Q: How does a nanobody grip a surface of exposed leucines, a proline and a tyrosine, bordered by polar loop atoms and charged side chains? That is the problem at this site on 5-hydroxyisourate hydrolase from Agaricales.

The target is: MAKSPITCHVLDASLGKPAEGVEIQLQEFKPVQTAETSFKFDPLARGKTNTDGRCNDLLPPRGSEEAKAHNAELAPGTYKMIFRTKEYFDQTQRESFYPWVEISFTIEDATQHYHIPLLISPYSYTTYRGS

The starting nanobody is: EVQLVESGGGLVQAGGSLRLSCAASGFTVSDHLMGWYRQAPGKQRVVVASITPGGTIEYANSVKGRFTISRDNAKNTVYLQMNSLKPEDTAVYYCARFGLKDEDIGFSWGQGTQVTVSS

Predicted structure:
Amino acid sequence: MAKSPITCHVLDASLGKPAEGVEIQLQEFKPVQTAETSFKFDPLARGKTNTDGRCNDLLPPRGSEEAKAHNAELAPGTYKMIFRTKEYFDQTQRESFYPWVEISFTIEDATQHYHIPLLISPYSYTTYRGS
Amino acid sequence: EVQLVESGGGLVQAGGSLRLSCAASGFTVSDHLMGWYRQAPGKQRVVVASITPGGTIEYANSVKGRFTISRDNAKNTVYLQMNSLKPEDTAVYYCARFGLKDEDIGFSWGQGTQVTVSS
Repeated sequence: MAKSPITCHVLDASLGKPAEGVEIQLQEFKPVQTAETSFKFDPLARGKTNTDGRCNDLLPPRGSEEAKAHNAELAPGTYKMIFRTKEYFDQTQRESFYPWVEISFTIEDATQHYHIPLLISPYSYTTYRGS
Repeated sequence: EVQLVESGGGLVQAGGSLRLSCAASGFTVSDHLMGWYRQAPGKQRVVVASITPGGTIEYANSVKGRFTISRDNAKNTVYLQMNSLKPEDTAVYYCARFGLKDEDIGFSWGQGTQVTVSS
């Protein structure tokens, strides 16, 4: 199956299973000319994790007609992925601390595939770059 | 092939200790987030302790101060030292690895080892 050039994987560490149904938003950094601390992230894509805890369809596959037609090609730059984790925990009536999780990352080689893993518990989260 | 083999379970009286081992093959334990989970009869499987590749450790509140997770990279093995055991610690204990690559889906599990704590 053709994949987005950026994918993610959310695992529920407290239950030891994939986190299905987590809403995902991908945003692109746009620098603002007027101040060092001012910046803007524009919406680029939305998705939701499947039964395996993966979101593989955030962007159309690289080089596809959809990618060209929708101006949705991955480029070098800084991005932010937002995981709507509070709503996920609410579905099983678990109290949780974070209103959502944001992971920012920089892409230098836009021809490669990038995978963003996230391990969640009600009061902690972990991410790391795998191989 | 990824394999996780738990050992060290058994019957122990309350207040006693056990050390569980999880021998791993097919991957390097220090490259993955590893965890110990337990499932009591009729209950959902839940995390007990976890350790990240960087060595960050988390414990469930119910076992803090009593259980210690560790790993021996030379033996490719993860341990759970369980002290001051209580009857409510009775469960099947499972070792788990988080899948990080596209070909892995979710968790890899061992077959489990029974721990029974008598009063």

A: It has to cover the nonpolar groups without stranding polar ones away from water. Every structure and outcome here is a prediction, and nothing is measured. Residues are numbered sequentially along each chain, without an antibody numbering scheme. Each mutant is compared with the baseline, the best design so far.

Q: In the binder's CDR3, D102 forms a salt bridge with target K3. What does D102W do?

A: It scores below the baseline, so D102 stays. The mutant cannot be placed reliably on the target, though trading a charge pair for a bulky neutral ring is a plausible cost.

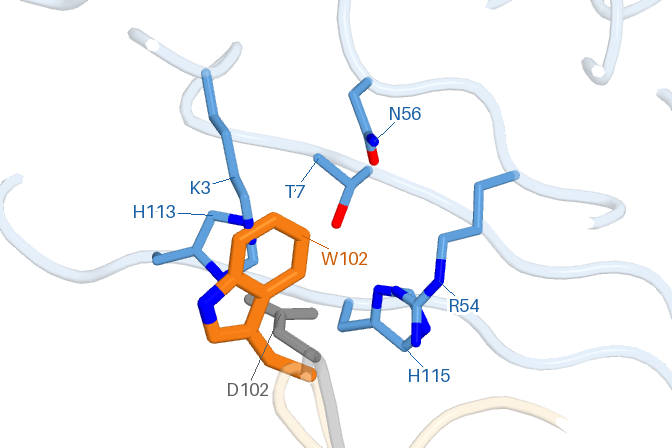
D102W is overlaid on the earlier pose near target K3, R54 and H115, with the old side chain gray, the new one orange and target residues blue. Each close-up shows one of several predicted models, with close polar atoms joined by dashes; the discussion ignores those that don't recur across predictions.

Q: Binder L33, in CDR1, rests against target L119 and Y128. How does L33F fare?

A: The modelled interface improves, and L33F joins the baseline. The ring meets target L119 and T126, while binder L100 gains target L11 and binder K101 gains target Y128. A larger nonpolar side chain may seat the neighbouring CDR3 better.

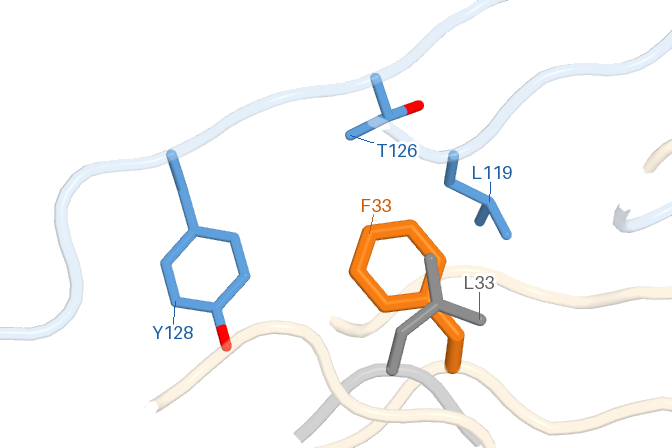
L33F is shown with target L119, T126 and Y128.

Q: In CDR3, L100 touches target L11, P117, L119 and Y128, with a backbone hydrogen bond to Y128. What about L100W?

A: This mutant scores below the baseline and is set aside. Tryptophan keeps only target P117 and Y128, without the hydrogen bond, and binder K101 loses its contact with Y128. The indole is probably too bulky to settle beside the target's leucines.

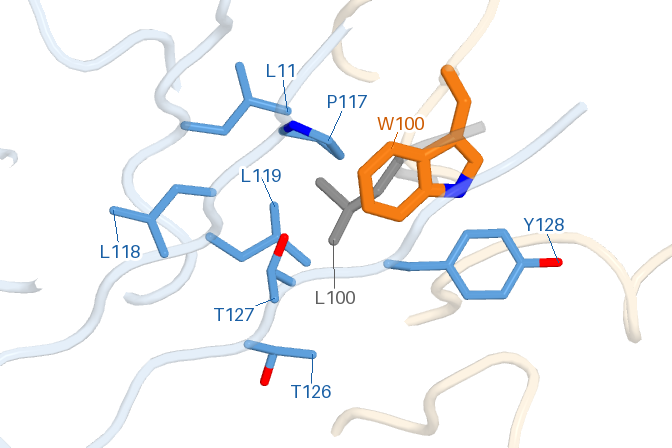
L100W is shown among target L11, P117, L119 and Y128.

Q: And L100I, starting from those same leucine contacts?

A: It comes out about level, so leucine remains. Isoleucine preserves the packing and the backbone hydrogen bond, which suggests that different branching matters little at this size.

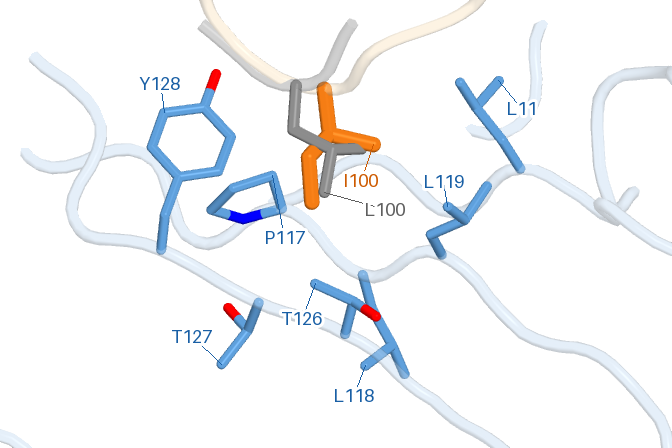
L100I appears beside target L11, P117, L119 and Y128.

Q: What happens with L100F on that same patch?

A: It scores above the baseline and is carried forward with L33F. Phenylalanine retains the leucine's contacts and adds target H9 and L118, although binder K101 loses target Y128. A single flat ring seems to reach further across the strands while fitting where tryptophan does not.

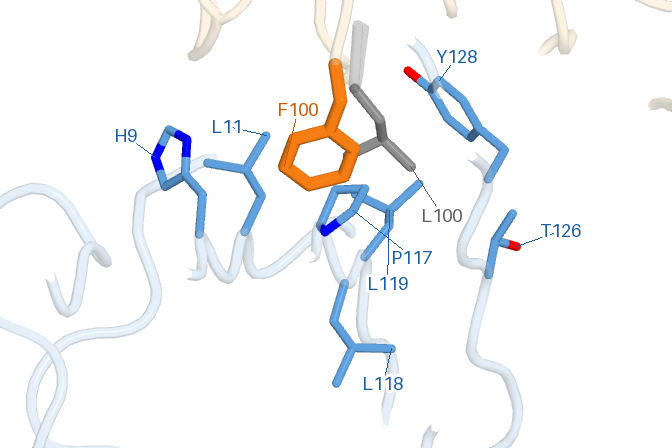
L100F is shown with target H9, L11, P117, L118, L119 and Y128.

Q: Binder F107, also in CDR3, lies against target L11, G16 and K17. What does F107K do?

A: The modelled interface deteriorates sharply, and F107 stays. No dependable pose emerges, but lysine would put a positive charge beside target K17 and remove the ring covering L11, both likely penalties.

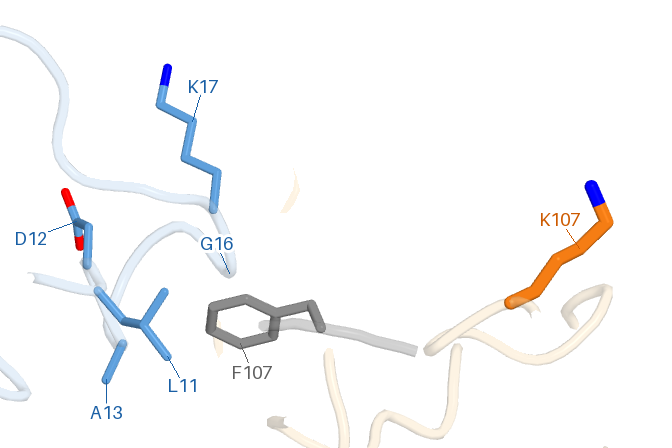
F107K is overlaid on the earlier pose near target L11, G16 and K17.

Q: How does F107L compare, against those same target residues?

A: It falls below the baseline. Leucine keeps target G16 and K17 but misses L11, which binder F98 picks up. Binder F33 loses target Y128, and binder F100 loses target L118 and its hydrogen bond to Y128. Nonpolar character alone appears insufficient without the ring's reach.

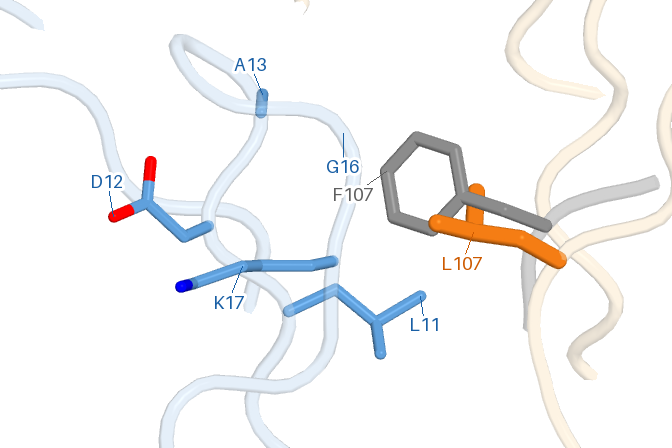
F107L is shown with target L11, G16 and K17.

Q: Next door in CDR3, G106 only grazes target L11. What about G106R?

A: That scores far below the baseline, so glycine is kept. Arginine finds no lasting partner on the target, and binder Y37 loses target L15. The loop may need glycine's small size or backbone freedom, though the contacts alone do not explain so large a drop.

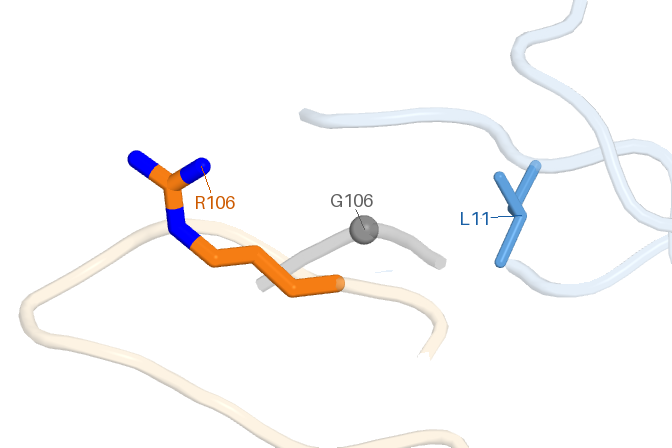
G106R is shown beside target L11.

Q: Binder F98, near the start of CDR3, contacts target L119. What follows from F98L?

A: The modelled interface deteriorates, and the substitution is dropped. Leucine touches target L11 as well as L119, and binder F107 gains target D12. However, binder F100 loses target H9 and L118, and binder F33 loses target Y128. The local gain may come at the expense of those rings.

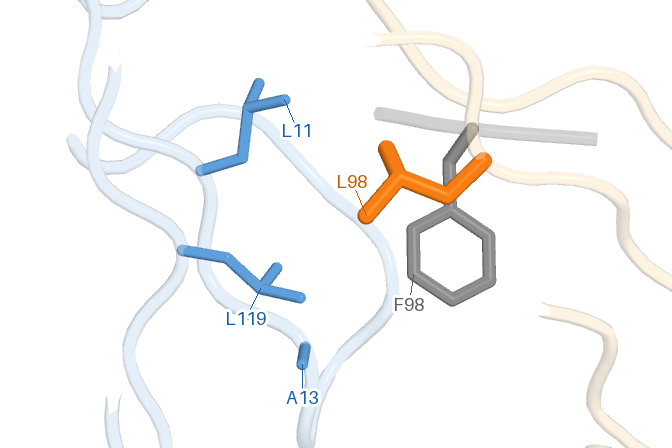
F98L appears with target L11, A13 and L119.

Q: In CDR3, E103 makes a backbone hydrogen bond to target R54 and leans on target H115. How does E103L do?

A: It scores below the baseline, leaving E103 in place. Leucine gives up both contacts and touches target S131 instead. An acidic residue probably suits this polar, partly basic edge better than a hydrocarbon does.

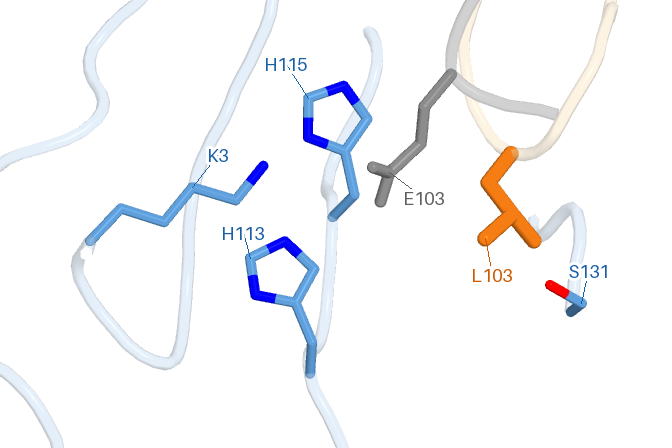
E103L is shown with target K3, H113, H115 and S131.

Q: Back at binder F107, over target L11, G16 and K17, what does F107Q do?

A: The mutant scores below the baseline and is not kept. Glutamine merely brushes target G16, K17 and P18. Binder F98 shifts from target L119 to L11 and G16, while binder F33 and F100 lose target Y128 and L118, respectively. A salt bridge from binder D102 to target K3 apparently cannot make up for the lost packing.

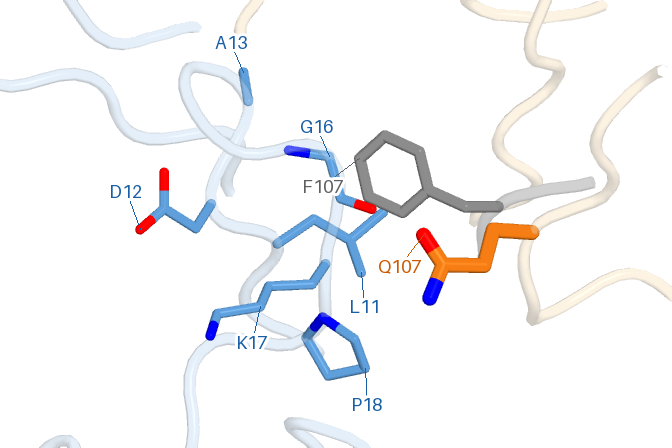
F107Q is shown near target L11, G16, K17 and P18.

Q: And F107Y, which adds a hydroxyl to the ring making those contacts?

A: The modelled interface deteriorates badly, so phenylalanine remains. With no trustworthy pose, the cause is uncertain. The hydroxyl may lack room or a hydrogen-bond partner.

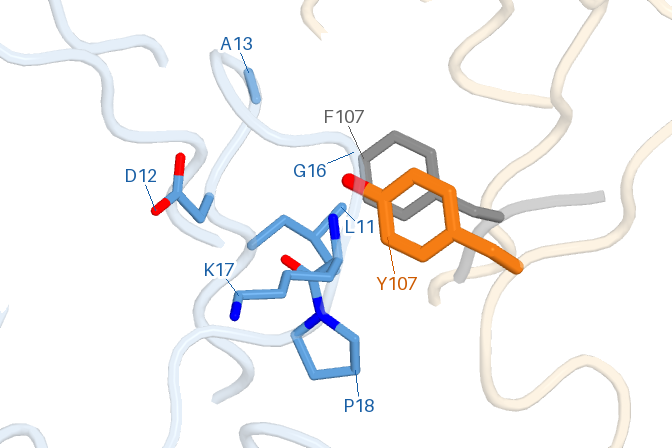
F107Y is overlaid on the earlier pose near target L11, D12, G16 and K17.

Q: In the current baseline, CDR1's F33 touches target L119 and Y128. What about F33H?

A: There is no clear change, and F33 is retained. Histidine keeps target L119 but not Y128, suggesting that a ring against L119 does most of this position's work.

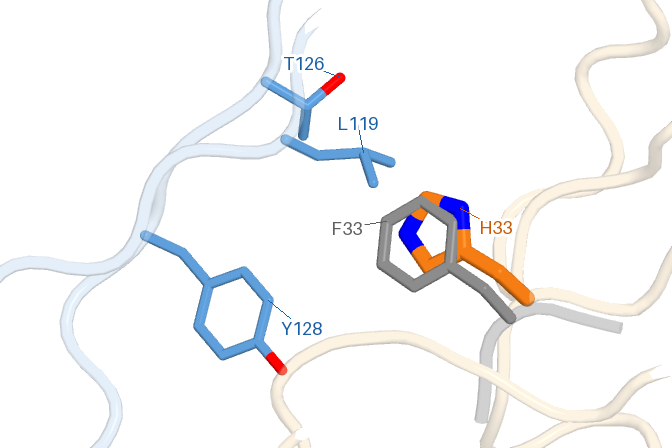
F33H is shown with target L119, T126 and Y128.

Q: What does F98A do to the CDR3 position that rests on target L119?

A: It scores above the baseline and joins L33F+L100F. Alanine only skims target L11, L119 and Y128. Binder F33 gains target A13 and a backbone hydrogen bond to Y128, while binder F100 loses its own bond to that residue. Binder P53 also reaches target Y128. A very small side chain may let the surrounding loops settle in a way that leucine does not.

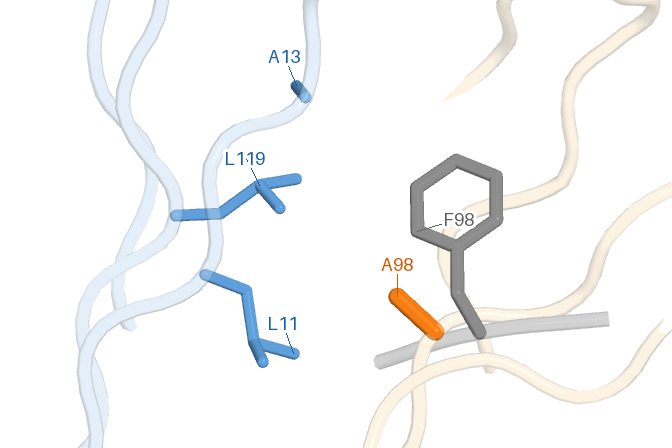
F98A appears beside target L11, A13 and L119.

Q: Binder F107 now contacts target L11, D12, G16 and K17. How does F107R fare?

A: It scores far below the baseline and is discarded. Arginine could in principle pair with target D12, but no reliable pose supports that. As with lysine, a positive charge probably sits poorly by target L11 and K17.

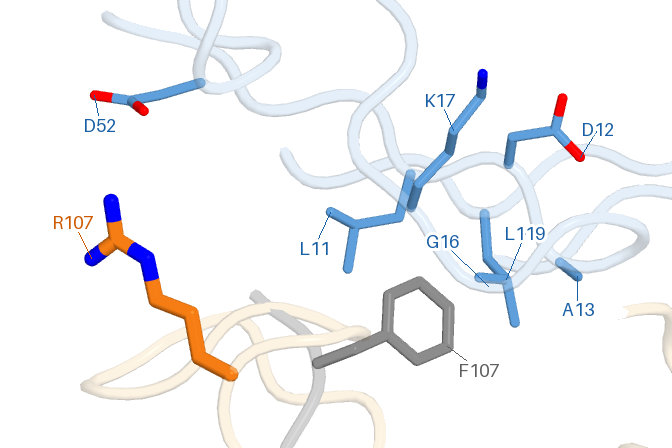
F107R is overlaid on the earlier pose near target L11, D12, G16 and K17.

Q: Which design is best overall?

A: L33F+F98A+L100F, which scores far above the start, with a moderately confident predicted interface.

Its sequence is: EVQLVESGGGLVQAGGSLRLSCAASGFTVSDHFMGWYRQAPGKQRVVVASITPGGTIEYANSVKGRFTISRDNAKNTVYLQMNSLKPEDTAVYYCARAGFKDEDIGFSWGQGTQVTVSS

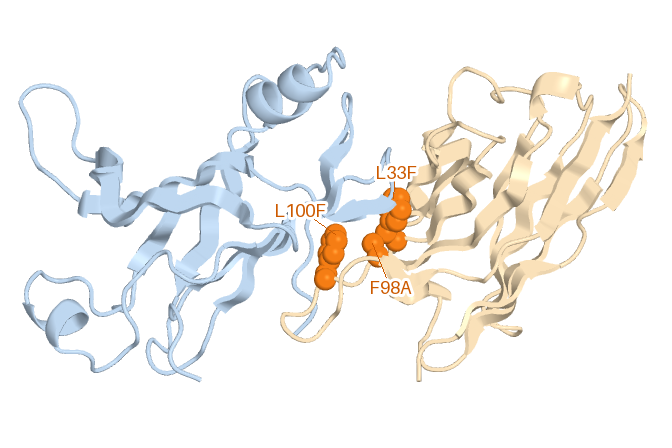
The whole final complex has the target pale blue and the binder pale orange, with the L33F+F98A+L100F side chains as orange spheres.

Q: What does this target want from a binder?

A: The predictions favor well-fitted rings on its nonpolar patch. Phenylalanine at binder position 100 covers target L11, P117, L119 and Y128. Phenylalanine at 107 covers target L11, D12, G16 and K17, and outranks every replacement tried. Position 33 favors a ring against target L119, with histidine about as good as phenylalanine, while 98 does best as a small alanine.

Around that core, binder Y37, Q44, V47 and W109 in the framework hold the target loop from A13 to G16. In CDR2, P53 meets target Y128 and E58 hydrogen-bonds to target S124. The acidic stretch of CDR3 engages target R54 through D102 and D104.

The predictions argue against tryptophan at binder position 100, leucine at 98, arginine in place of G106, and hydrophobic replacements for D102 or E103. At 107 they disfavor a smaller aliphatic side chain, a positive charge or a polar group, even a single added hydroxyl.